The target is a nucleotide excision repair protein from Pseudomonas otitidis.

Target sequence: MAPDIPQDEDERWEWVKYQLRTRGHSLAEVARRLGVSSAAVKNAKRQPYPRVERAIAALLELAPAQLWPERRHPTLGTTGPSTASNVRTTVASDEED

Starting nanobody binder, numbered sequentially along the chain: QVQLVESGGGLVQAGDSLTLSCAASGRTSLIINMGWFRQHPGKEREFVASISWSSGSTYYADSVKGRFTISRDDVKNMVYLQMNSLKPEDTAVYYCAASVVGYLNEGYYDENYWGQGTQVTVSS

Here is the predicted structure of the unmutated complex.
């Protein structure tokens, strides 16, 4: 099921925080899992940050493109909702599409 | 930290079945996804199958769909790969993988936890 995600950046960020909380997670937990500061995680609110985007999306069981459709997303072989059928032999390409 | 230990590999004949097991220990409550990769000689690891820890959703590489089944036991922190109708092309070292930060197979292998690997050899 595709959730009704707010498109406004501020509303979307609050929605993300709420959804994480209802699942027993938080942005502070995302920061701890990634080994970065809470301030660094907050940068994903307004600017592309693929590492944080992937971590949030995975905790919410969404594709990063569902949360941030206006941002570029790597077309790596993944096991998430948007890329789950194939494995590529391409090395990590979180730089660009 | 999460530690992963595979078992169940071995030598079998084409057409046989084999079940791989992976036991997770350590901070297993952090796991979001677990699964299997395999590595053929001289090649990079390739994705085989994964299972989401919260939803139980499963994902498979095209080359194994219909033949392999991934499953889990939440209580024992175990993941299983049932491999049916094995072919010589399935010969590889099979690795258990877990992620605490994302989906498996996003090209961020350094962020995955890995087992030591178990050899599966399928003779014709």
């Amino acid at each position: 099921m595709a959730p009704d995600i707010p498109q406004d950046e501020d509303e979307r960020w609050e929605w993300v925080k709420y959804q994480l909380r209802t699942r027993g997670h938080s942005l502070a937990e995302v920061a701890r899992r990634l080994g970065v500061s809470s301030a660094a995680v907050k940068n994903a609110k307004r600017q592309p940050y693929p590492r944080v985007e992937r971590a949030i999306a995975a905790l919410l069981e969404l594709a990063p493109a569902q949360l941030w459709p206006e941002r570029r997303h790597p077309t790596l072989g993944t096991t998430g909702p948007s890329t789950a059928s194939n494995v590529r032999t391409t090395v990590a390409s979180d730089e660009e599409d | 930290q999460v530690q992963l230990v595979e078992s169940g590999g071995g030598l079998v004949q084409a057409g046989d079945s084999l079940t791989l097991s992976c036991a997770a220990s350590g901070r297993t409550s952090l796991i979001i996804n677990m699964g299997w990769f395999r590595q053929h000689p001289g090649k990079e690891r390739e994705f085989v199958a994964s299972i989401s820890w919260s939803s139980g959703s499963t994902y498979y590489a095209d080359s194994v769909k219909g033949r392999f089944t991934i499953s889990r036991d939440d209580v024992k922190n175990m993941v299983y790969l049932q491999m049916n109708s094995l072919k010589p092309e399935d010969t590889a070292v099979y690795y258990c993988a877990a992620s605490v930060v994302g989906y498996l197979n996003e090209g961020y292998y350094d962020e995955n936890y890995w087992g030591q690997g178990t050899q599966v050899t399928v003779s014709s």

Every structure and binding outcome here comes from computer prediction, and none is measured.

## Variant 1

We begin with S52T in the binder's CDR2, and Y103W and E111R in CDR3. The starting design has no reliable placement on the target, so we cannot say what the old residues touch. The predicted verdict is reduced affinity. The variant is equally hard to place, leaving no contacts to explain the drop.

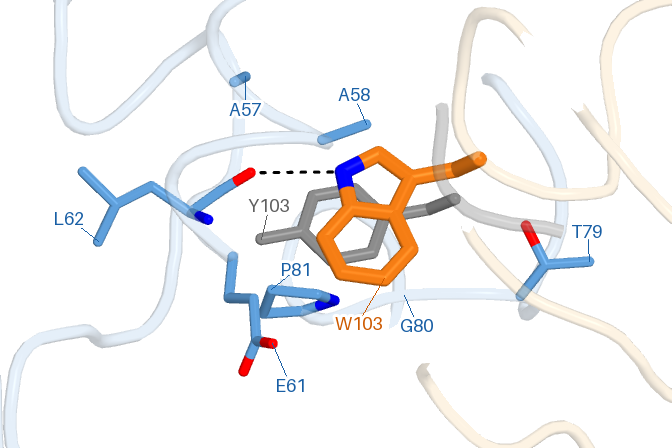
Binder Y103W near target A58, L62 and T79, with the old side chain gray, the new one orange and target residues blue. These views use one predicted model apiece and draw its polar contacts as dashes; the text counts only contacts that most of the models share.

## Variant 2

S54P puts a rigid proline in CDR2, while Y103F removes a hydroxyl in CDR3. Neither old residue has known partners. With these substitutions, predicted affinity falls. Again no trustworthy pose emerges, and we keep the starting design.

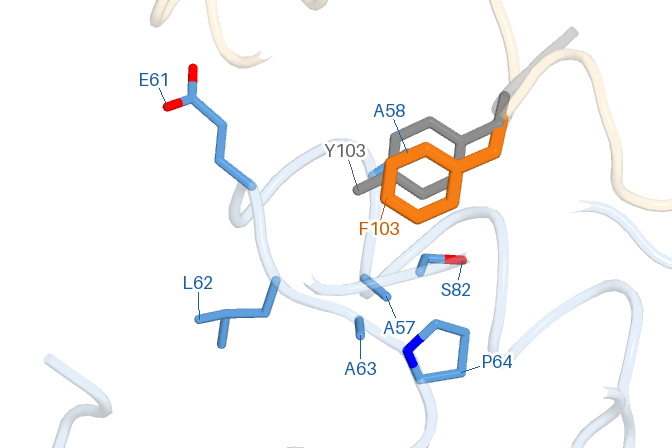
Binder Y103F near target A58, E61 and L62.

## Variant 3

L30V shortens a CDR1 side chain, and in CDR3, N105Q lengthens an amide and E111R reverses a charge. The original contacts are unknown. This set is expected to lower affinity. E111R has now appeared in two losing variants, but without a settled pose or a separate test we cannot blame it.

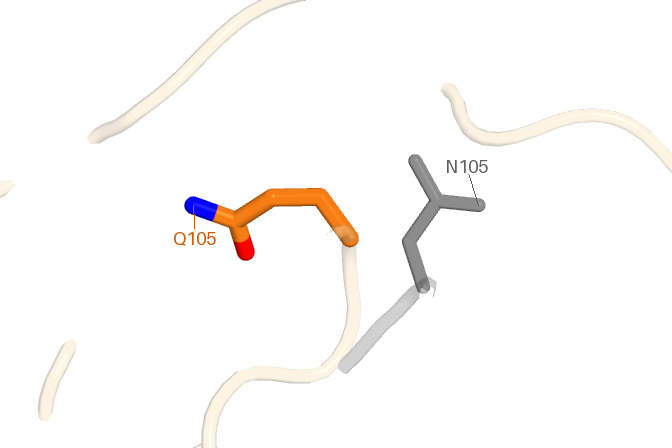
Binder N105Q, with the old binder laid onto the new pose and no target residue close enough to draw.

## Variant 4

Next come S50A in CDR2 and V101L and G102S in CDR3, still with no contacts to guide us. The prediction classes them together as affinity-reducing. The binder's position remains uncertain, as does the cause, and the start is still the best design so far.

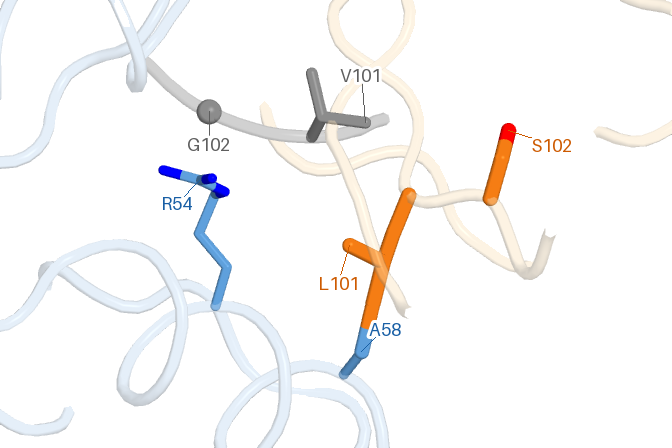
Binder V101L and G102S near target R54 and A58, with the old binder laid onto the new pose.

## Variant 5

N33Q lengthens a CDR1 amide. In CDR3, E106D shortens an acid and N112Y adds an aromatic ring. None of the old residues has a known partner. The binder's predicted affinity rises, and we carry all three forward.

Now we have a pose. Binder D106 forms a salt bridge with R54 on a target helix, binder Q33 grazes T79 in a target loop, and binder Y112 makes no lasting contact. The short acid may hold CDR3 against that arginine, though the credit belongs to the whole set.

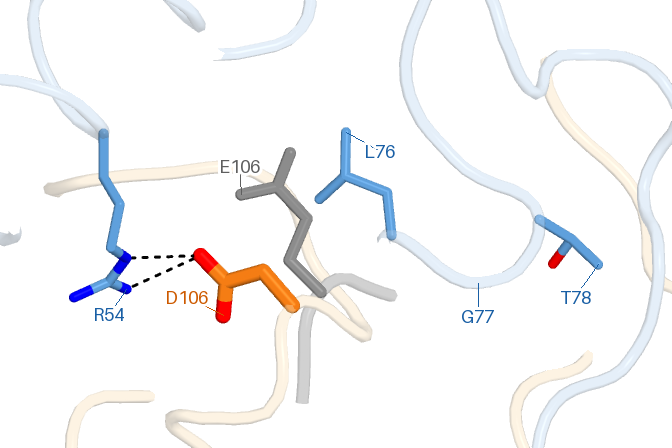
Binder E106D near target R54, L76, G77 and T78.

## Variant 6

Here we have S52N in CDR2, where the serine brushes target E61, and V100S in CDR3, where the valine brushes target R33. The pair is expected to raise affinity, giving a new best design so far.

Binder N52 still only grazes E61, but S100 gains a backbone hydrogen bond to target R33. The pose shifts: binder Y59 packs against target T78, and Y60 bonds to it through the backbone. Binder S54 replaces S55 as the hydrogen-bond partner of target E61, while binder Y103 loses its packing on E61 and its bond to the target A57 backbone. Perhaps the smaller serine lets CDR3 settle closer to the helix.

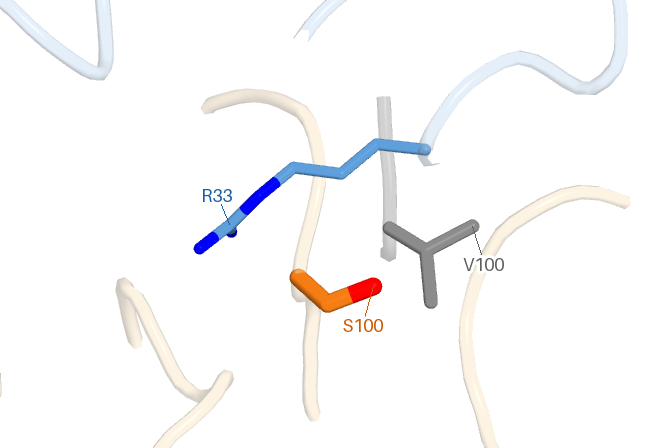
Binder V100S beside target R33.

## Variant 7

This variant combines S50L and Y59K in CDR2 with L104M and Y108F in CDR3. Binder S50 lightly contacts target T79, Y59 lies against target T78, T79 and G80, and L104 makes a backbone hydrogen bond to T79. Binder Y108 packs against target R51 and R54 and bonds to the R51 backbone.

The predicted verdict is a large loss of affinity. No reliable pose survives. Losing one tyrosine's ring and the other's hydroxyl may loosen the hold on loop and helix together.

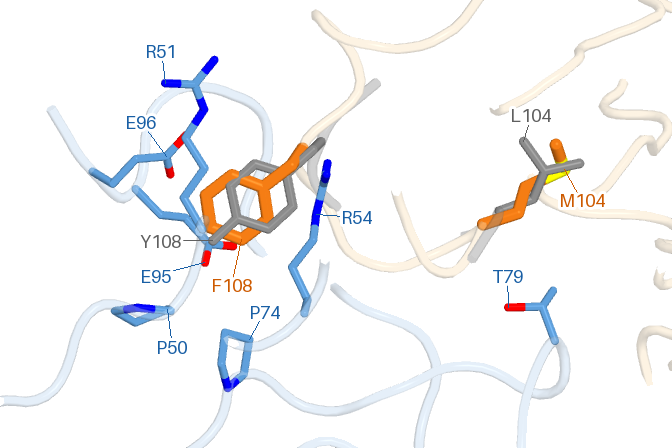
Binder Y108F and L104M with target R51, R54 and T79, the variant laid onto the earlier design's pose.

## Variant 8

S50N and Y59T alter the CDR2 residues that meet the target's T79 loop, while G107N replaces a CDR3 glycine that skims target A92. Predicted affinity falls with these substitutions.

None of the new residues keeps a stable contact. The pose shifts, and binder Q33, F47 and Y60 lose interactions with target T78 or T79. Binder E44 now packs against target R88 and S55 bonds to target E61, apparently without compensating. Threonine probably cannot cover the loop as tyrosine does.

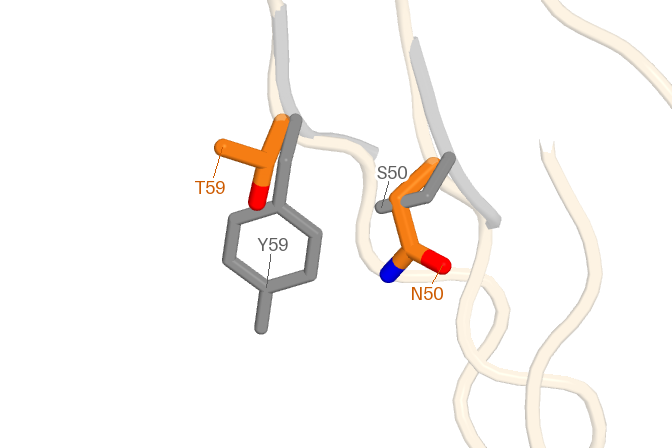
Binder Y59T and S50N, with the old binder laid onto the new pose and no target residue within drawing range.

## Variant 9

Y59N in CDR2 comes with L104F, Y108H and D110Y in CDR3. Binder Y59 and L104 contact the target's T79 loop, Y108 lies against target R51 and R54, and D110 has no regular partner. These substitutions are expected to lower affinity sharply. The binder can no longer be placed with confidence, plausibly because two tyrosines give way to smaller polar side chains.

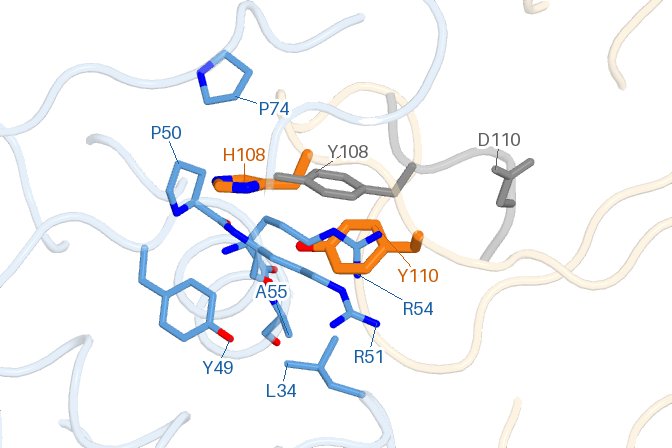
Binder Y108H and D110Y near target P50, R51 and R54, the variant laid onto the earlier design's pose.

## Variant 10

I32V trims a CDR1 residue that packs against target A58 and L59. In CDR3, L104F replaces the leucine whose backbone bonds to target T79, while Y109F and D110E alter residues without stable contacts. The prediction marks this set as strongly affinity-reducing.

The pose becomes unreliable, conservative as the changes look. Valine may underfill the hydrophobic contact, or phenylalanine at 104 may disturb the shape of CDR3.

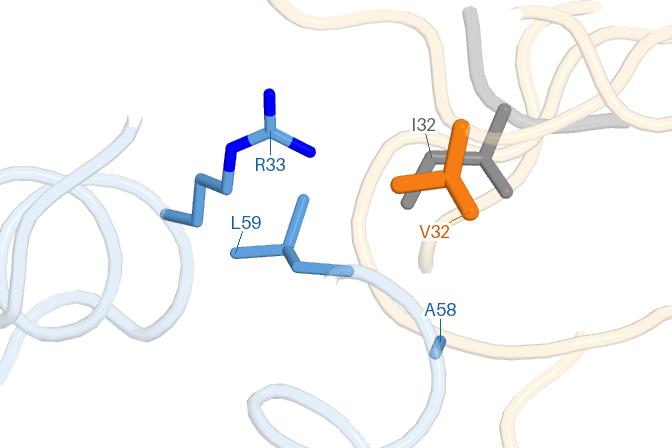
Binder I32V near target R33, A58 and L59.

## Variant 11

Y59L replaces the CDR2 ring lying along target T78 to G80. In CDR3, L104E and N105T change the residue bonded to target T79 and a neighbor that grazes target G77 and T79. Predicted affinity drops steeply.

The binder takes a different pose. Its L59 just reaches target T78, and E104 and T105 have no lasting contacts. All three old residues meet the same loop, which suggests that it helps set the binder's orientation.

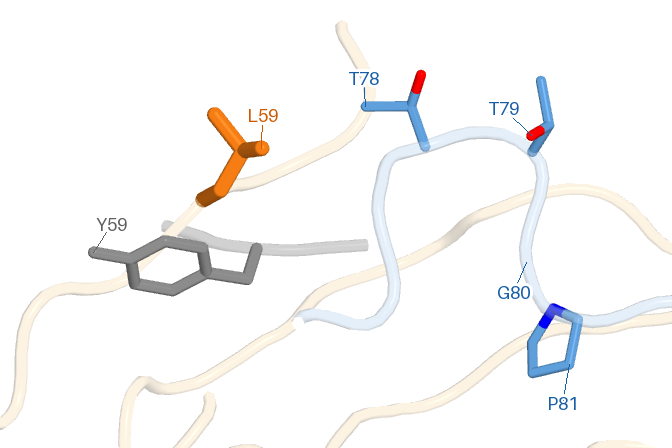
Binder Y59L near target T78, T79, G80 and P81.

## Variant 12

Y103R and D106W both sit in CDR3. Binder Y103 packs against target A58, L62, T79, G80 and P81 and hydrogen-bonds to the L62 backbone, while D106 packs and pairs with target R54. Together they are expected to weaken binding greatly.

No dependable pose remains. Arginine probably suits that largely nonpolar site poorly, and tryptophan cannot make the salt bridge.

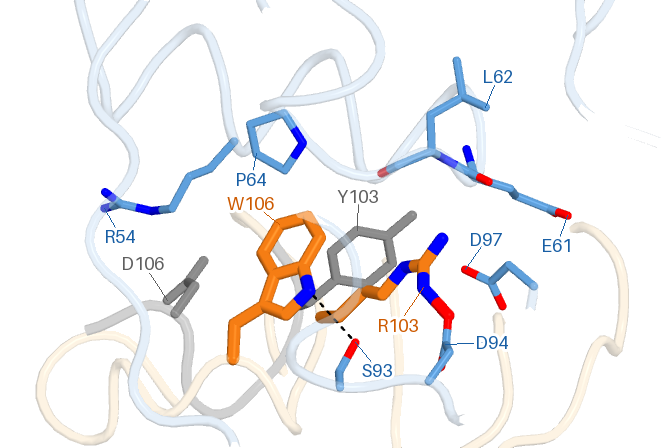
Binder Y103R and D106W near target R54, E61 and L62.

## Variant 13

L30G changes a CDR1 residue with a backbone hydrogen bond to target R33. In CDR3, G102T enlarges a glycine that skims target R54 and A58, and Y108V removes the ring against target R51 and R54. The predicted verdict is much lower affinity.

Again the placement is uncertain. Threonine may crowd the helix, and valine lacks tyrosine's reach and hydroxyl. We stay with variant 6.

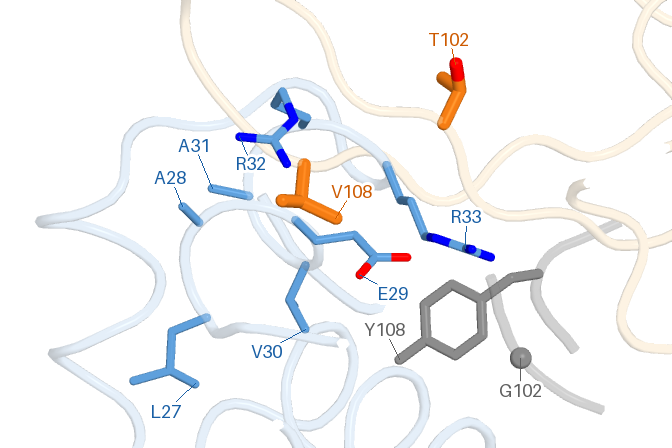
Binder Y108V and G102T with target L27 through R33, the variant laid onto the earlier design's pose.

## Variant 14

L30S in CDR1 joins S55G in CDR2 and V101L and Y109Q in CDR3. Binder L30 has its backbone bond to target R33, and V101 packs against target R33, L34, R54 and A55. Binder S55 and Y109 have no consistent partners. Predicted affinity rises, and all four substitutions are kept.

Binder S30 preserves the backbone bond, which needs no leucine side chain. L101 packs against target R33 and L34 and gains a backbone hydrogen bond to R54, while G55 and Q109 stay uninvolved. Binder S54 loses its bond to target E61, and Y59 and Y60 let go of target T78, so those contacts seem dispensable. Leucine may seat CDR3 better, but V101L also appeared in the unsuccessful variant 4, so context may matter.

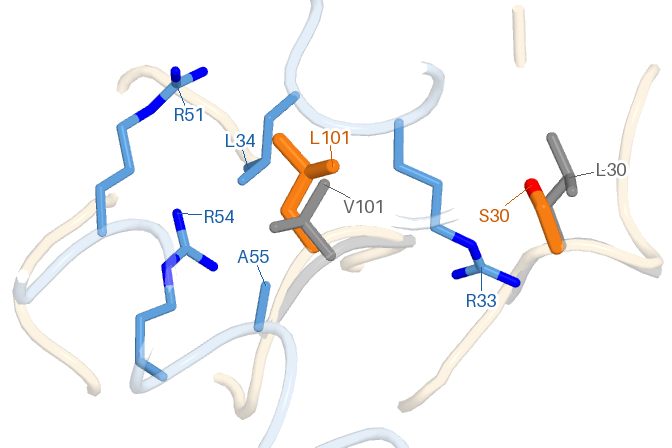
Binder V101L and L30S near target R33, L34 and R54.

## Variant 15

S100T and G107S each add a little bulk to CDR3. Binder S100 makes a backbone bond to target R33, and G107 now brushes target L76. The pair is expected to cut affinity severely.

T100 keeps the bond, and S107 grazes target P74 and L76. Elsewhere, binder Q33 loses its bond to the target T79 backbone, Y59 its packing on T79, and Y108 its bond to the target R51 backbone. The extra atoms may nudge the binder out of register.

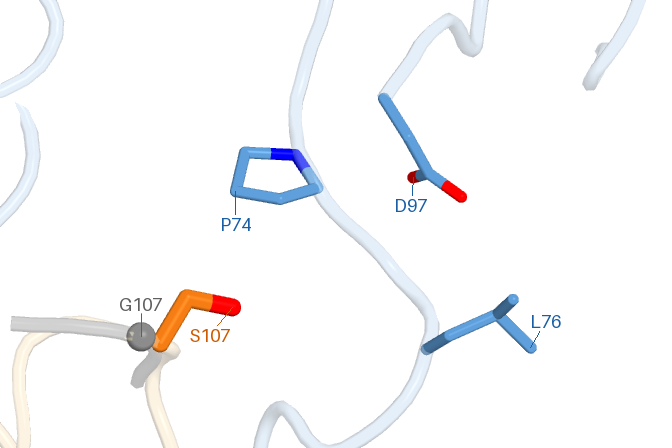
Binder G107S near target P74, L76 and D97.

## Variant 16

Y59F removes the hydroxyl from the CDR2 ring against target T79 and G80, and S100Y enlarges the CDR3 residue bonded to target R33. The prediction labels this pair affinity-reducing.

Binder F59 retains T79 but loses G80. Y100 keeps its backbone bond, yet neighboring L101 loses its bond to target R54. Since valine, threonine and tyrosine all appear in designs that trail their serine counterparts, position 100 may prefer a small side chain.

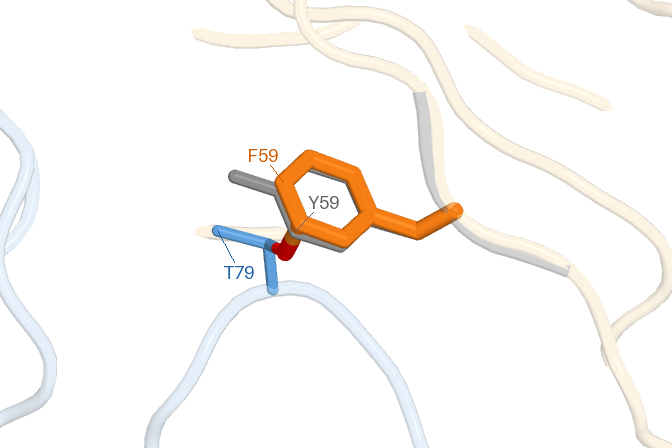
Binder Y59F beside target T79, with the old binder laid onto the new pose.

## Variant 17

S30Y in CDR1 comes with Y103S, Y108W and E111Q in CDR3. Binder S30 bonds to target R33, Y103 spans target A58, L62 and the T79 loop, and Y108 lies against target R51 and R54. Binder E111 forms salt bridges with both of those arginines. Predicted affinity falls a long way.

There is no credible pose. Removing the ring at 103 and the charge at 111 probably undermines both packing and electrostatics.

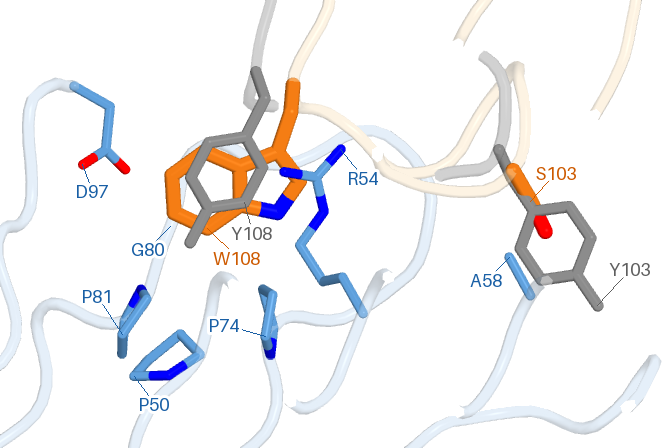
Binder Y103S and Y108W near target R54, A58 and P81.

## What the target wants

The best design overall is variant 14, which includes the substitutions from variants 5 and 6. It is predicted to bind far better than the start, with moderate confidence in its interface.

Final sequence: QVQLVESGGGLVQAGDSLTLSCAASGRTSSIIQMGWFRQHPGKEREFVASINWSGGSTYYADSVKGRFTISRDDVKNMVYLQMNSLKPEDTAVYYCAASSLGYLNDGYQDEYYWGQGTQVTVSS

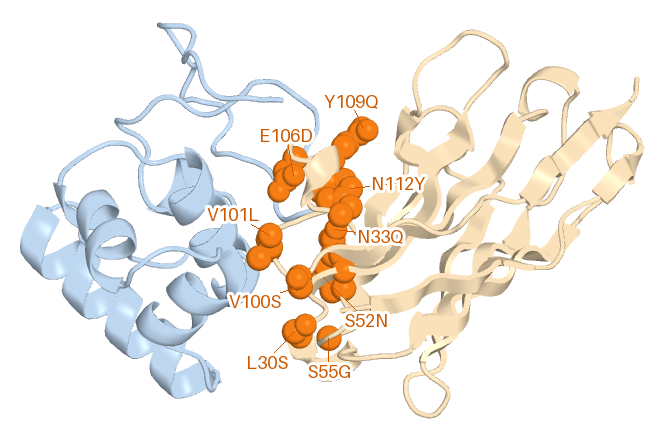
The final complex, with the target pale blue, the binder pale orange and side chains that differ from the start as orange spheres.

Substitutions always came in groups, so preferences at single positions are inferences. Against target R51 and R54, the predictions favor acids at binder 106 and 111, plus Y108 for packing and a hydrogen bond. They favor hydrophobic side chains on the helices: binder L101 against target R33 and L34, and binder I32 against target A58 and L59. Binder Y103 links the A58 helix to the T79 loop, which is also held by binder Q33, F47, Y59, L104 and N105. Serine suffices at binder 30 and 100 for the backbone bonds to target R33.

The predictions argue against replacing the binder's tyrosines at 59, 103 and 108, even with other aromatics, or its leucine at 104. They also discourage removing the acids that face the arginines, enlarging S100, or adding side chains at G102 and G107.